# Binder replacements against a GAF domain-containing protein

The target is a GAF domain-containing protein from Comamonadaceae.

Target sequence: MSTAVATPVHEFEQVLRTEGVVAGLRFLNQRVEHRCTAIYRLEAMTVRNLYLYDREGALLPESLGVVPLDDSFCQHAIREGAFLTDDSRVDSRVDGSPFKGVVLAYHGIPLVDKNGELFGTLCHFDFEPRRLSDQEFEFLHEAARVLSTHL

Starting minibinder sequence: RRSRRARRELRRRFRRALDELRELVKEAGGEGLSAREKRRIRYAFEFYERILESGNEQAMEIQISFMEDLARRLRR

In silico complex, binder last:
Amino acid sequence: MSTAVATPVHEFEQVLRTEGVVAGLRFLNQRVEHRCTAIYRLEAMTVRNLYLYDREGALLPESLGVVPLDDSFCQHAIREGAFLTDDSRVDSRVDGSPFKGVVLAYHGIPLVDKNGELFGTLCHFDFEPRRLSDQEFEFLHEAARVLSTHL
Amino acid sequence: RRSRRARRELRRRFRRALDELRELVKEAGGEGLSAREKRRIRYAFEFYERILESGNEQAMEIQISFMEDLARRLRR
Repeated sequence: MSTAVATPVHEFEQVLRTEGVVAGLRFLNQRVEHRCTAIYRLEAMTVRNLYLYDREGALLPESLGVVPLDDSFCQHAIREGAFLTDDSRVDSRVDGSPFKGVVLAYHGIPLVDKNGELFGTLCHFDFEPRRLSDQEFEFLHEAARVLSTHL
Repeated sequence: RRSRRARRELRRRFRRALDELRELVKEAGGEGLSAREKRRIRYAFEFYERILESGNEQAMEIQISFMEDLARRLRR
């Protein structure tokens, strides 16, 4: 009997189920060059880092742990359905953010929970410029859909 | 906090903006939009549909001006 090859999204779901959300974020992060992959929860007028994978294993700077919504890049993902910037230094959409020029790459989408309610965002980000391929943009959406059943 | 009237008006604006965006994108048939832009728009609509169905007024408040501005840009 031959066993069908598991798809990447099935592998991601298995990791979530057996190893948890941070291990799932590592799975996502391994597909891209970004230093960090994270989930932020929207809480009134702030976004709070709920889960983080940092491939360098460092602690998240305190200023990125709880961010006023109006200062965050997350607001644009929530507003527009996605926010994709390869280098914030040259992106006028974030001119008002104290993180412009600090978080250089941000590629994020909204997350909903199991009830379809807005939960927050799923993102890859880095302190260096990075690109996100169309394939990995598609995979972020697949991952978000799977995550919705675990949030 | 928003008043009951303000909340009802926000929901009405949101539904109207979403309906208009759907029609504008449908009428354009993808003219002048790359495959990447079409995918991004499709995901945004799916997200806005979920927000409307859930009735999440905070999300609607965040999104409504962008949606209305996008509709204006697509109309020209």

Every structure and binding effect described here is predicted by computation, not measured.

## 1. Variant R39N, Y48F, F66M

In binder helix 2, R39 forms salt bridges with target D134 and E138, and Y48 hydrogen-bonds to the backbone of target R79. In binder helix 3, F66 lies against target R79 and E80. What happens with R39N, Y48F and F66M together?

Prediction: Predicted binding is much weaker, with no reliable bound arrangement, so the starting design remains the parent sequence. A positive charge, a hydroxyl and an aromatic ring disappear at once, and any of them could matter.

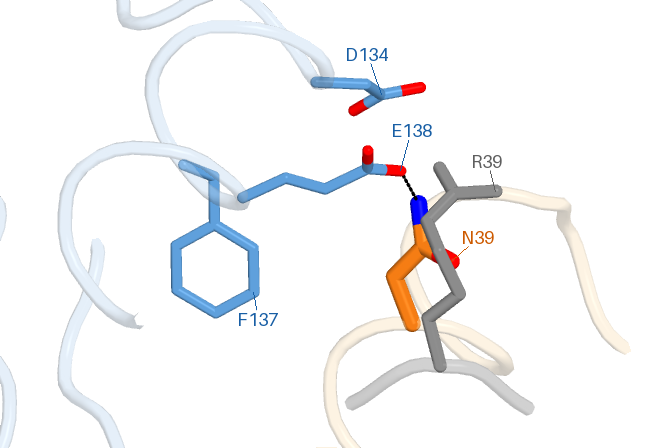
R39N near target D134, F137 and E138, with the old side chain gray, the new one orange and target residues blue. In every panel, a dashed line is a polar contact in that particular model; the description keeps to bonds found in a majority of the models.

## 2. Variant F66T

The ring of binder F66 rests on target R79 and E80. How does F66T fare alone?

Prediction: The result is a large predicted loss, and the binder cannot be placed with confidence. Short, branched threonine probably cannot cover these long side chains as a ring does. F66 stays.

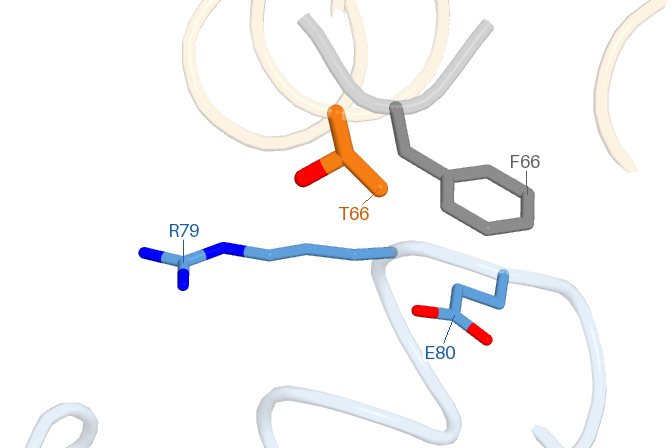
F66T beside target R79 and E80.

## 3. Variant F47Y

Binder F47, in helix 2, sits in a largely nonpolar patch formed by target I78, G81, P110, V112 and L118. What does adding a hydroxyl through F47Y do?

Prediction: Predicted binding is stronger. Y47 keeps most of the packing, apart from target L118, and hydrogen-bonds to the backbone of target I78. Binder R50 also gains a hydrogen bond to the target D113 backbone, and binder S54 meets target G116. Tyrosine probably suits the site because its ring covers the nonpolar surface while its hydroxyl finds a backbone partner. F47Y enters the parent sequence.

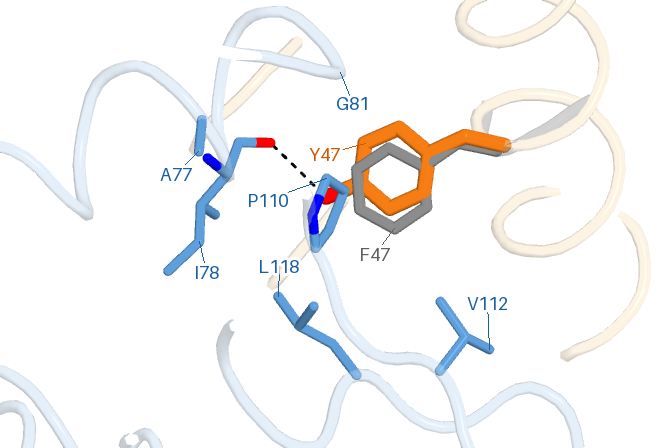
F47Y among target A77, I78, G81, P110, V112 and L118.

## 4. Variant R39Q, N56M, F66L

Binder R39 pairs with target D134 and E138, binder loop residue N56 hydrogen-bonds to target E117, and binder F66 covers target R79 and E80. What follows from R39Q, N56M and F66L?

Prediction: The combination is predicted to be severely damaging and is dropped. No dependable complex emerges. Losing the ring is a plausible cause, given F66T, but the lost charge and loop hydrogen bond may contribute.

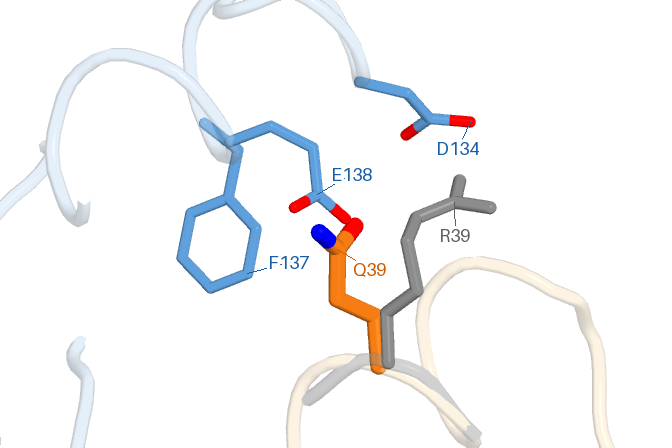
R39Q, overlaid on the parent's pose, near target D134, F137 and E138.

## 5. Variant F66K

Binder F66 contacts target R79 and the acidic E80. How does a positive side chain, introduced by F66K, compare?

Prediction: Predicted binding is far weaker, and the binder's position becomes uncertain. Any attraction to target E80 apparently fails to make up for the ring, and target R79 may repel lysine. The parent sequence stands.

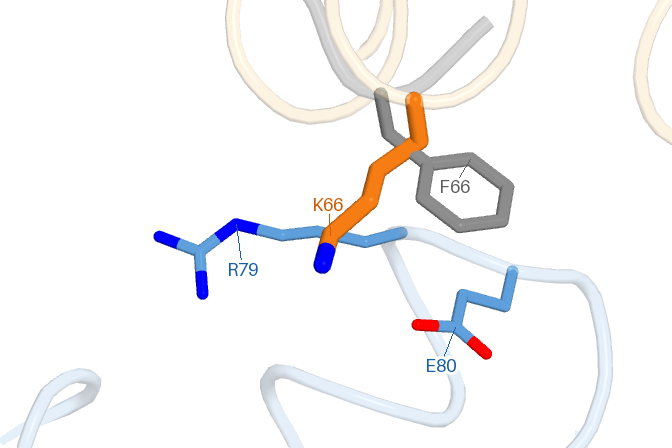
F66K next to target R79 and E80.

## 6. Variant F66R

Arginine carries its charge on a flat group that can stack. What does F66R do where the binder's ring meets target R79 and E80?

Prediction: This too is a large predicted loss, without a trustworthy bound structure, and it is discarded. A flat, charged tip on a flexible chain seems a poor substitute for an aromatic ring.

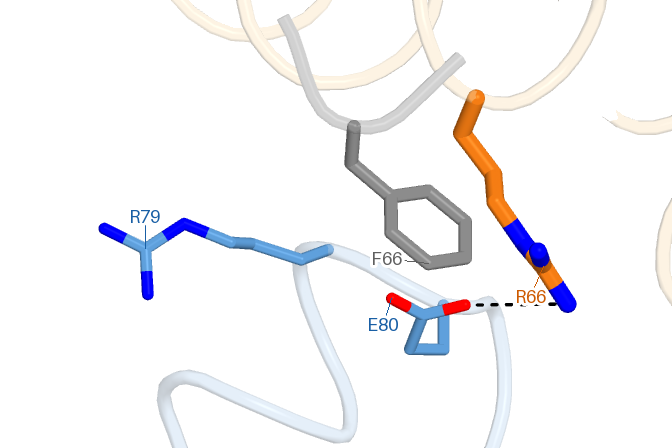
F66R with target R79 and E80.

## 7. Variant R36Q, Y43V, S54A

Along binder helix 2, R36 forms a salt bridge with target D134. Binder Y43 lies against target F137, E138 and H141, hydrogen-bonding to E138, while binder S54 bonds to the target G116 backbone. What is the effect of R36Q, Y43V and S54A?

Prediction: Predicted binding is weaker, so the parent sequence is retained. Q36 trades the salt bridge for a hydrogen bond and packing, V43 no longer reaches target E138, and A54 touches target G116 without a hydrogen bond. Elsewhere, binder R50 loses its backbone bond, while binder R40 and E46 gain contacts with target L84 and H141, respectively. The polar losses probably outweigh these gains, though no replacement can be singled out.

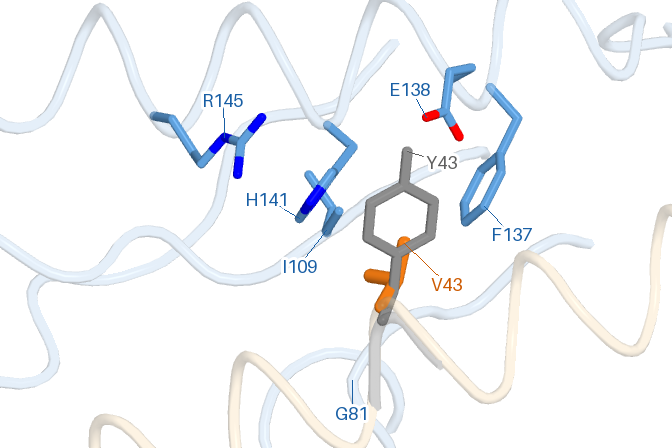
Y43V amid target G81, I109, F137, E138, H141 and R145.

## 8. Variant R50D

Binder R50, in helix 2, leans on target V112 and hydrogen-bonds to the target D113 backbone. What comes of reversing its charge with R50D?

Prediction: The replacement is predicted to be tolerated, but is not carried forward. D50 only grazes target V112 and G116, and binder R39 loses its packing against target D134. The charge and contacts of R50 therefore appear dispensable.

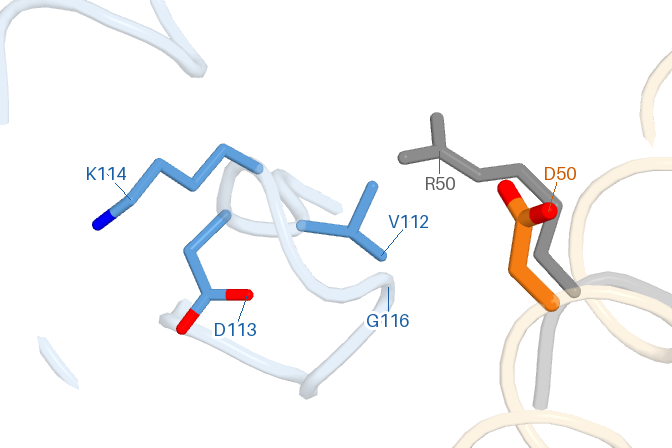
R50D near target V112, D113, K114 and G116.

## 9. Variant N56T

In the loop between binder helices 2 and 3, N56 hydrogen-bonds to target E117. How does N56T compare?

Prediction: Predicted binding is about the same, and N56 stays. T56 keeps that bond, rests against target G116 and E117, and adds a backbone-to-backbone hydrogen bond with G116. Other contacts shift: binder R50, for example, leaves target V112 and D113 for S148, and binder Y47 loses packing against target I78. The gains and losses may simply cancel.

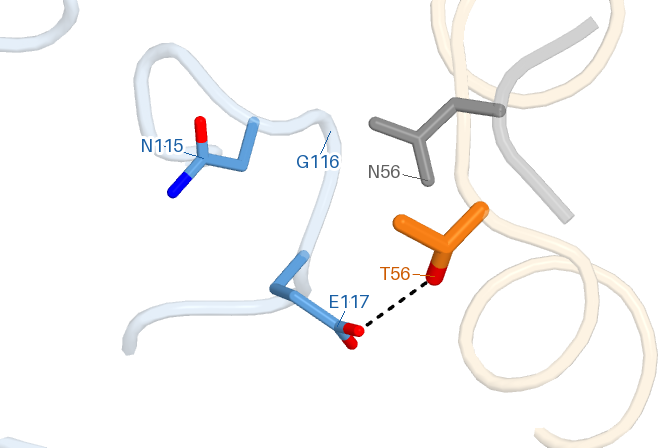
N56T by target N115, G116 and E117, with the old binder overlaid on the new pose.

## 10. Variant E46F

Binder E46, in helix 2, makes only glancing contact with target R145. What does E46F do?

Prediction: A large predicted loss follows, with no convincing placement of the binder, so E46 is kept. The faint original contact does not explain this. Glutamate may offer longer-range attraction to target R145, or phenylalanine may crowd the interface.

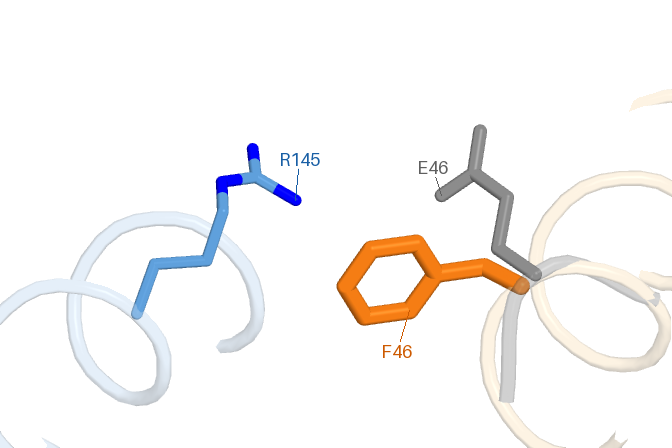
E46F, overlaid on the parent's pose, beside target R145.

## 11. Variant R40D

Binder R40, in helix 2, hydrogen-bonds to the target A82 backbone and lies near the like charge of target R93. What happens with R40D?

Prediction: Predicted binding is much weaker, the complex is poorly defined, and R40 remains. Aspartate is shorter and cannot donate the same hydrogen bond, which probably outweighs any relief of repulsion. It may also repel target E80, a salt-bridge partner of R40 in the starting design.

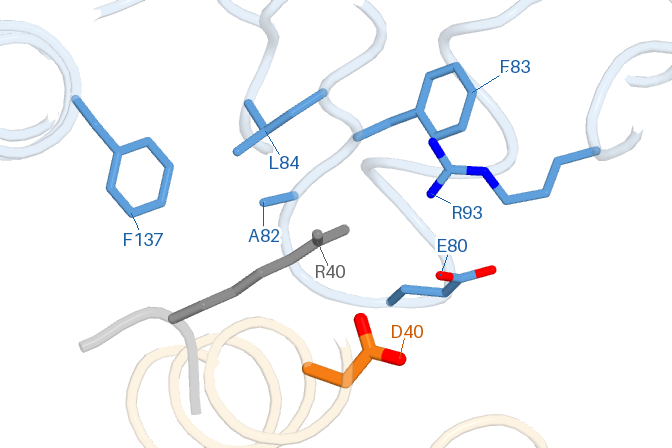
R40D, overlaid on the parent's pose, among target E80, A82, F83, L84, R93 and F137.

## 12. Variant F66Y

Binder F66 still lies across target R79 and E80. How does F66Y fare?

Prediction: The replacement is predicted to be advantageous and joins the parent sequence. Y66 touches the same residues with no new hydrogen bond, so the contacts leave the gain unexplained. Tyrosine may preserve the ring's packing while better suiting the charged surroundings.

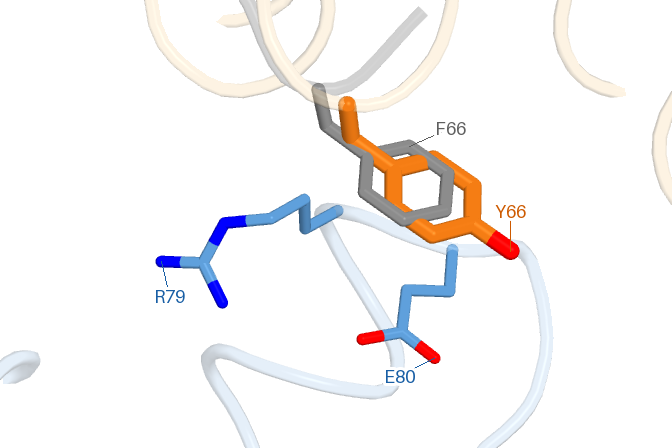
F66Y against target R79 and E80.

## 13. Variant R5E, Y43H, A44Q

Binder R5, in helix 1, has no lasting target contact. In binder helix 2, Y43 now rests on target F137 and H141, and A44 just brushes target E80. What results from R5E, Y43H and A44Q?

Prediction: Predicted binding is weaker, and the variant is set aside. H43 adds packing and a hydrogen bond with target E138, Q44 presses against target E80, and E5 remains uninvolved. In helix 3, however, binder Q58 loses its bond to the backbone of target A44, and binder I62 loses packing against target I78 and R79. The new contacts may come at that helix's expense, but this variant cannot show which replacement is responsible.

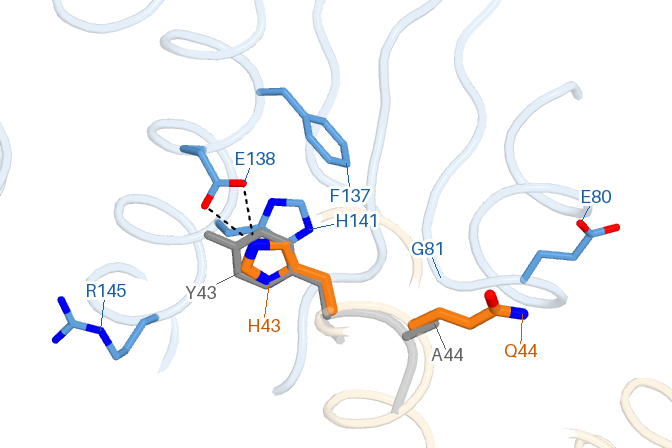
Y43H and A44Q near target E80, G81, F137, E138, H141 and R145.

## 14. Variant R40F, Y43F, A59M

Binder R40 bonds to the target A82 backbone and now lies against target L84 and F137. Binder Y43 contacts target F137 and H141, while A59, in binder helix 3, skims target L118. What do R40F, Y43F and A59M do together?

Prediction: They are predicted to be highly damaging, leaving no reliable complex, and none is kept. Losing arginine's backbone bond would fit the R40D result, although methionine's bulk or the missing tyrosine hydroxyl could also matter.

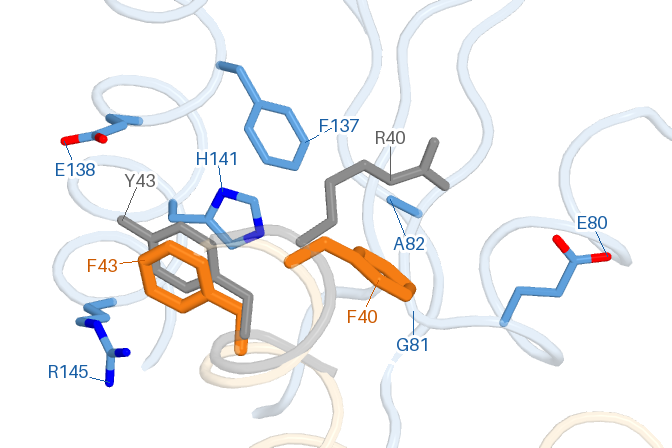
Y43F and R40F, overlaid on the parent's pose, near target E80, G81, A82, F137, E138, H141 and R145.

## 15. Variant A44Q

The small side chain of binder A44 scarcely reaches target E80. What does A44Q do on its own?

Prediction: It brings a predicted loss, so alanine stays. Q44 lies against target E80 and hydrogen-bonds to its backbone, and the backbone of binder I62 gains a bond to target R79. Binder Y47, though, loses contact with target L118. The larger side chain may disturb the fit of helix 2, which could also account for variant 13.

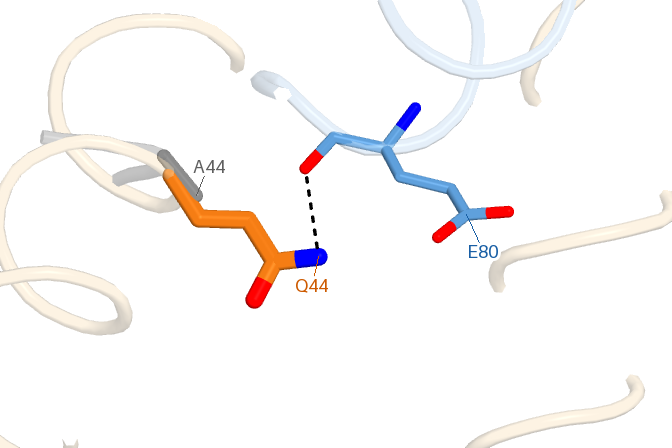
A44Q beside target E80.

## 16. Variant Y47F, Q58I, Y66N

Binder Y47 bonds to the target I78 backbone and nestles among target I78, G81, P110 and L118. In binder helix 3, Q58 bonds to the target A44 backbone and Y66 covers target R79 and E80. What follows from Y47F, Q58I and Y66N?

Prediction: Predicted binding is far weaker, with the docking uncertain, and the parent sequence is unchanged. Y47F reverses an earlier predicted gain, Q58I removes a hydrogen-bonding group, and Y66N removes the ring. Each may contribute.

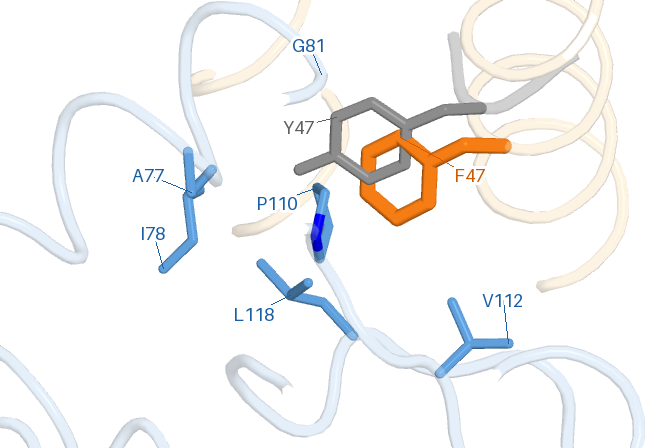
Y47F among target A77, I78, G81, P110, V112 and L118.

## 17. Variant R1S

R1, at the binder's N-terminus, makes no persistent contact with the target. What is the effect of R1S?

Prediction: Predicted binding is essentially unchanged, probably because S1 is equally uninvolved in the interface. The parent sequence keeps R1.

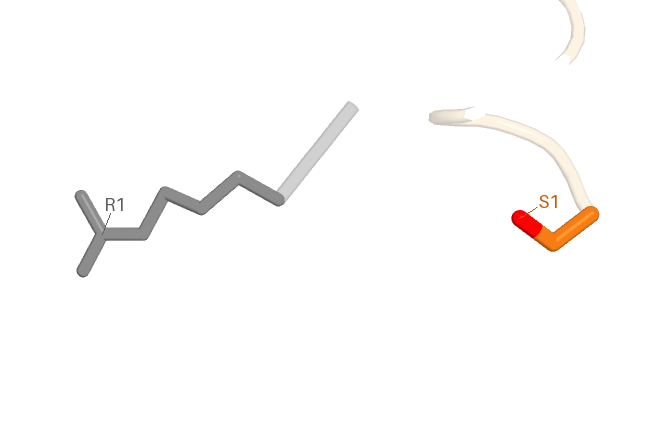
R1S, with the old binder overlaid on the new pose and no target residue close enough to draw.

## 18. Variant R50Y

Binder R50 now simply rests against target V112. How does R50Y fare?

Prediction: The predicted loss is large, no well-defined complex results, and the replacement is rejected. Since aspartate is tolerated here, the likelier cause is a bulky, rigid ring that fits poorly, rather than the removal of arginine.

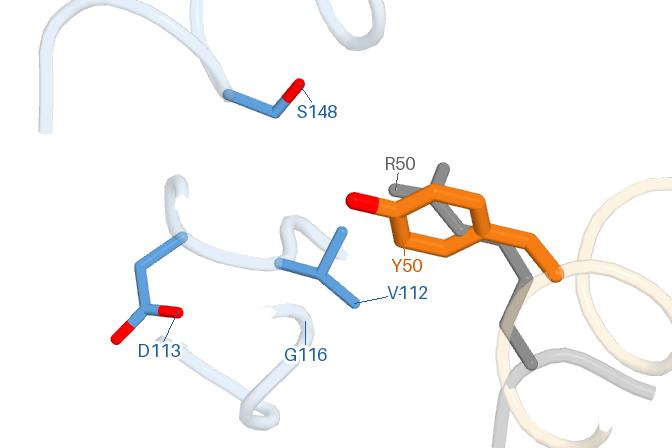
R50Y near target V112, D113, G116 and S148.

## 19. Variant Y43H, R50T, N56D

Binder Y43 lies on target F137 and H141, binder R50 meets target V112, and binder N56 now only brushes target E117 and L118. What happens with Y43H, R50T and N56D?

Prediction: Together they give a predicted gain, and all are adopted. H43 keeps the old contacts and adds packing and a hydrogen bond with target E138. T50 fits against target V112 and G116, while D56 touches target E117 and hydrogen-bonds to the target L118 backbone. Binder I51 gains contact with target L118. Binder I62 exchanges target I78 for M45 and bonds through its backbone to target R79, while binder Q63 loses target I78 and R79. A closer fit along the target's G116 to L118 loop may help, but no replacement can be credited alone.

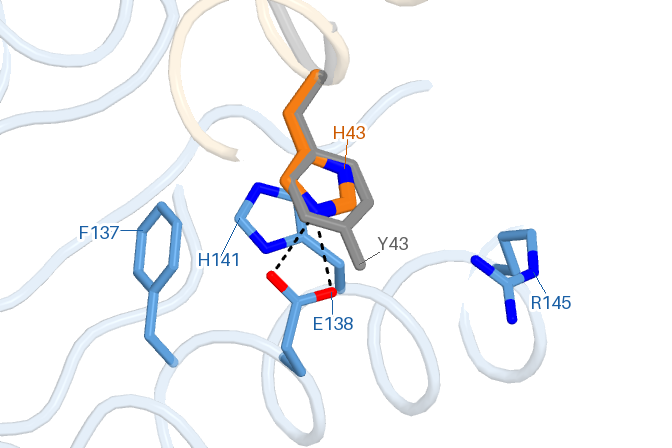
Y43H beside target F137, E138, H141 and R145.

## What the predictions favor

Variant 19 is the best design overall. It differs from the start by Y43H, F47Y, R50T, N56D and F66Y, and its predicted binding is much stronger, with a confidently modelled interface.

Final sequence: RRSRRARRELRRRFRRALDELRELVKEAGGEGLSAREKRRIRHAFEYYETILESGDEQAMEIQISYMEDLARRLRR

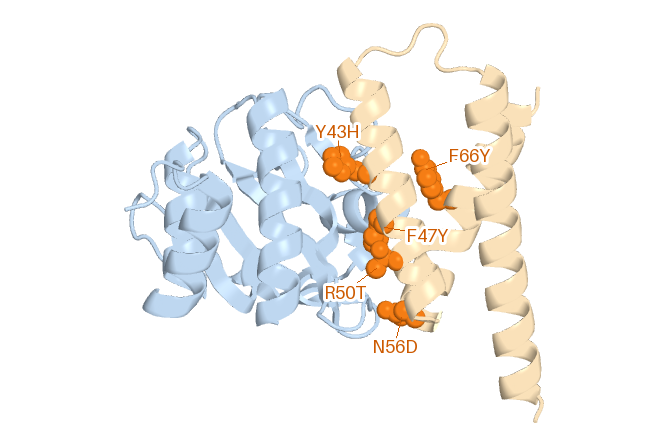
The final complex, with the target pale blue, the binder pale orange and side chains that differ from the start as orange spheres.

Binder helices 2 and 3 and their connecting loop carry the modelled interface. The clearest predicted preferences are for tyrosine at binder position 47, where it combines nonpolar packing with a bond to the target I78 backbone, and at 66, where it covers target R79 and E80.

The predictions also favor arginine at binder position 40, reaching the target A82 backbone, along with alanine over glutamine at 44 and glutamate over phenylalanine at 46. Binder R36, R39 and R42 complement the acidic target D134 and E138, though none is tested alone. Binder H43, T50 and D56 are favored as a set, with histidine bonding to target E138 and the short polar side chains fitting the stretch from target V112 to L118.

The predictions argue against a nonaromatic residue at binder position 66, an acid at 40, and aromatic bulk at 46 or 50. Extra contacts alone do not ensure a predicted gain: the favored designs add them while keeping the tyrosines and R40 seated on the target.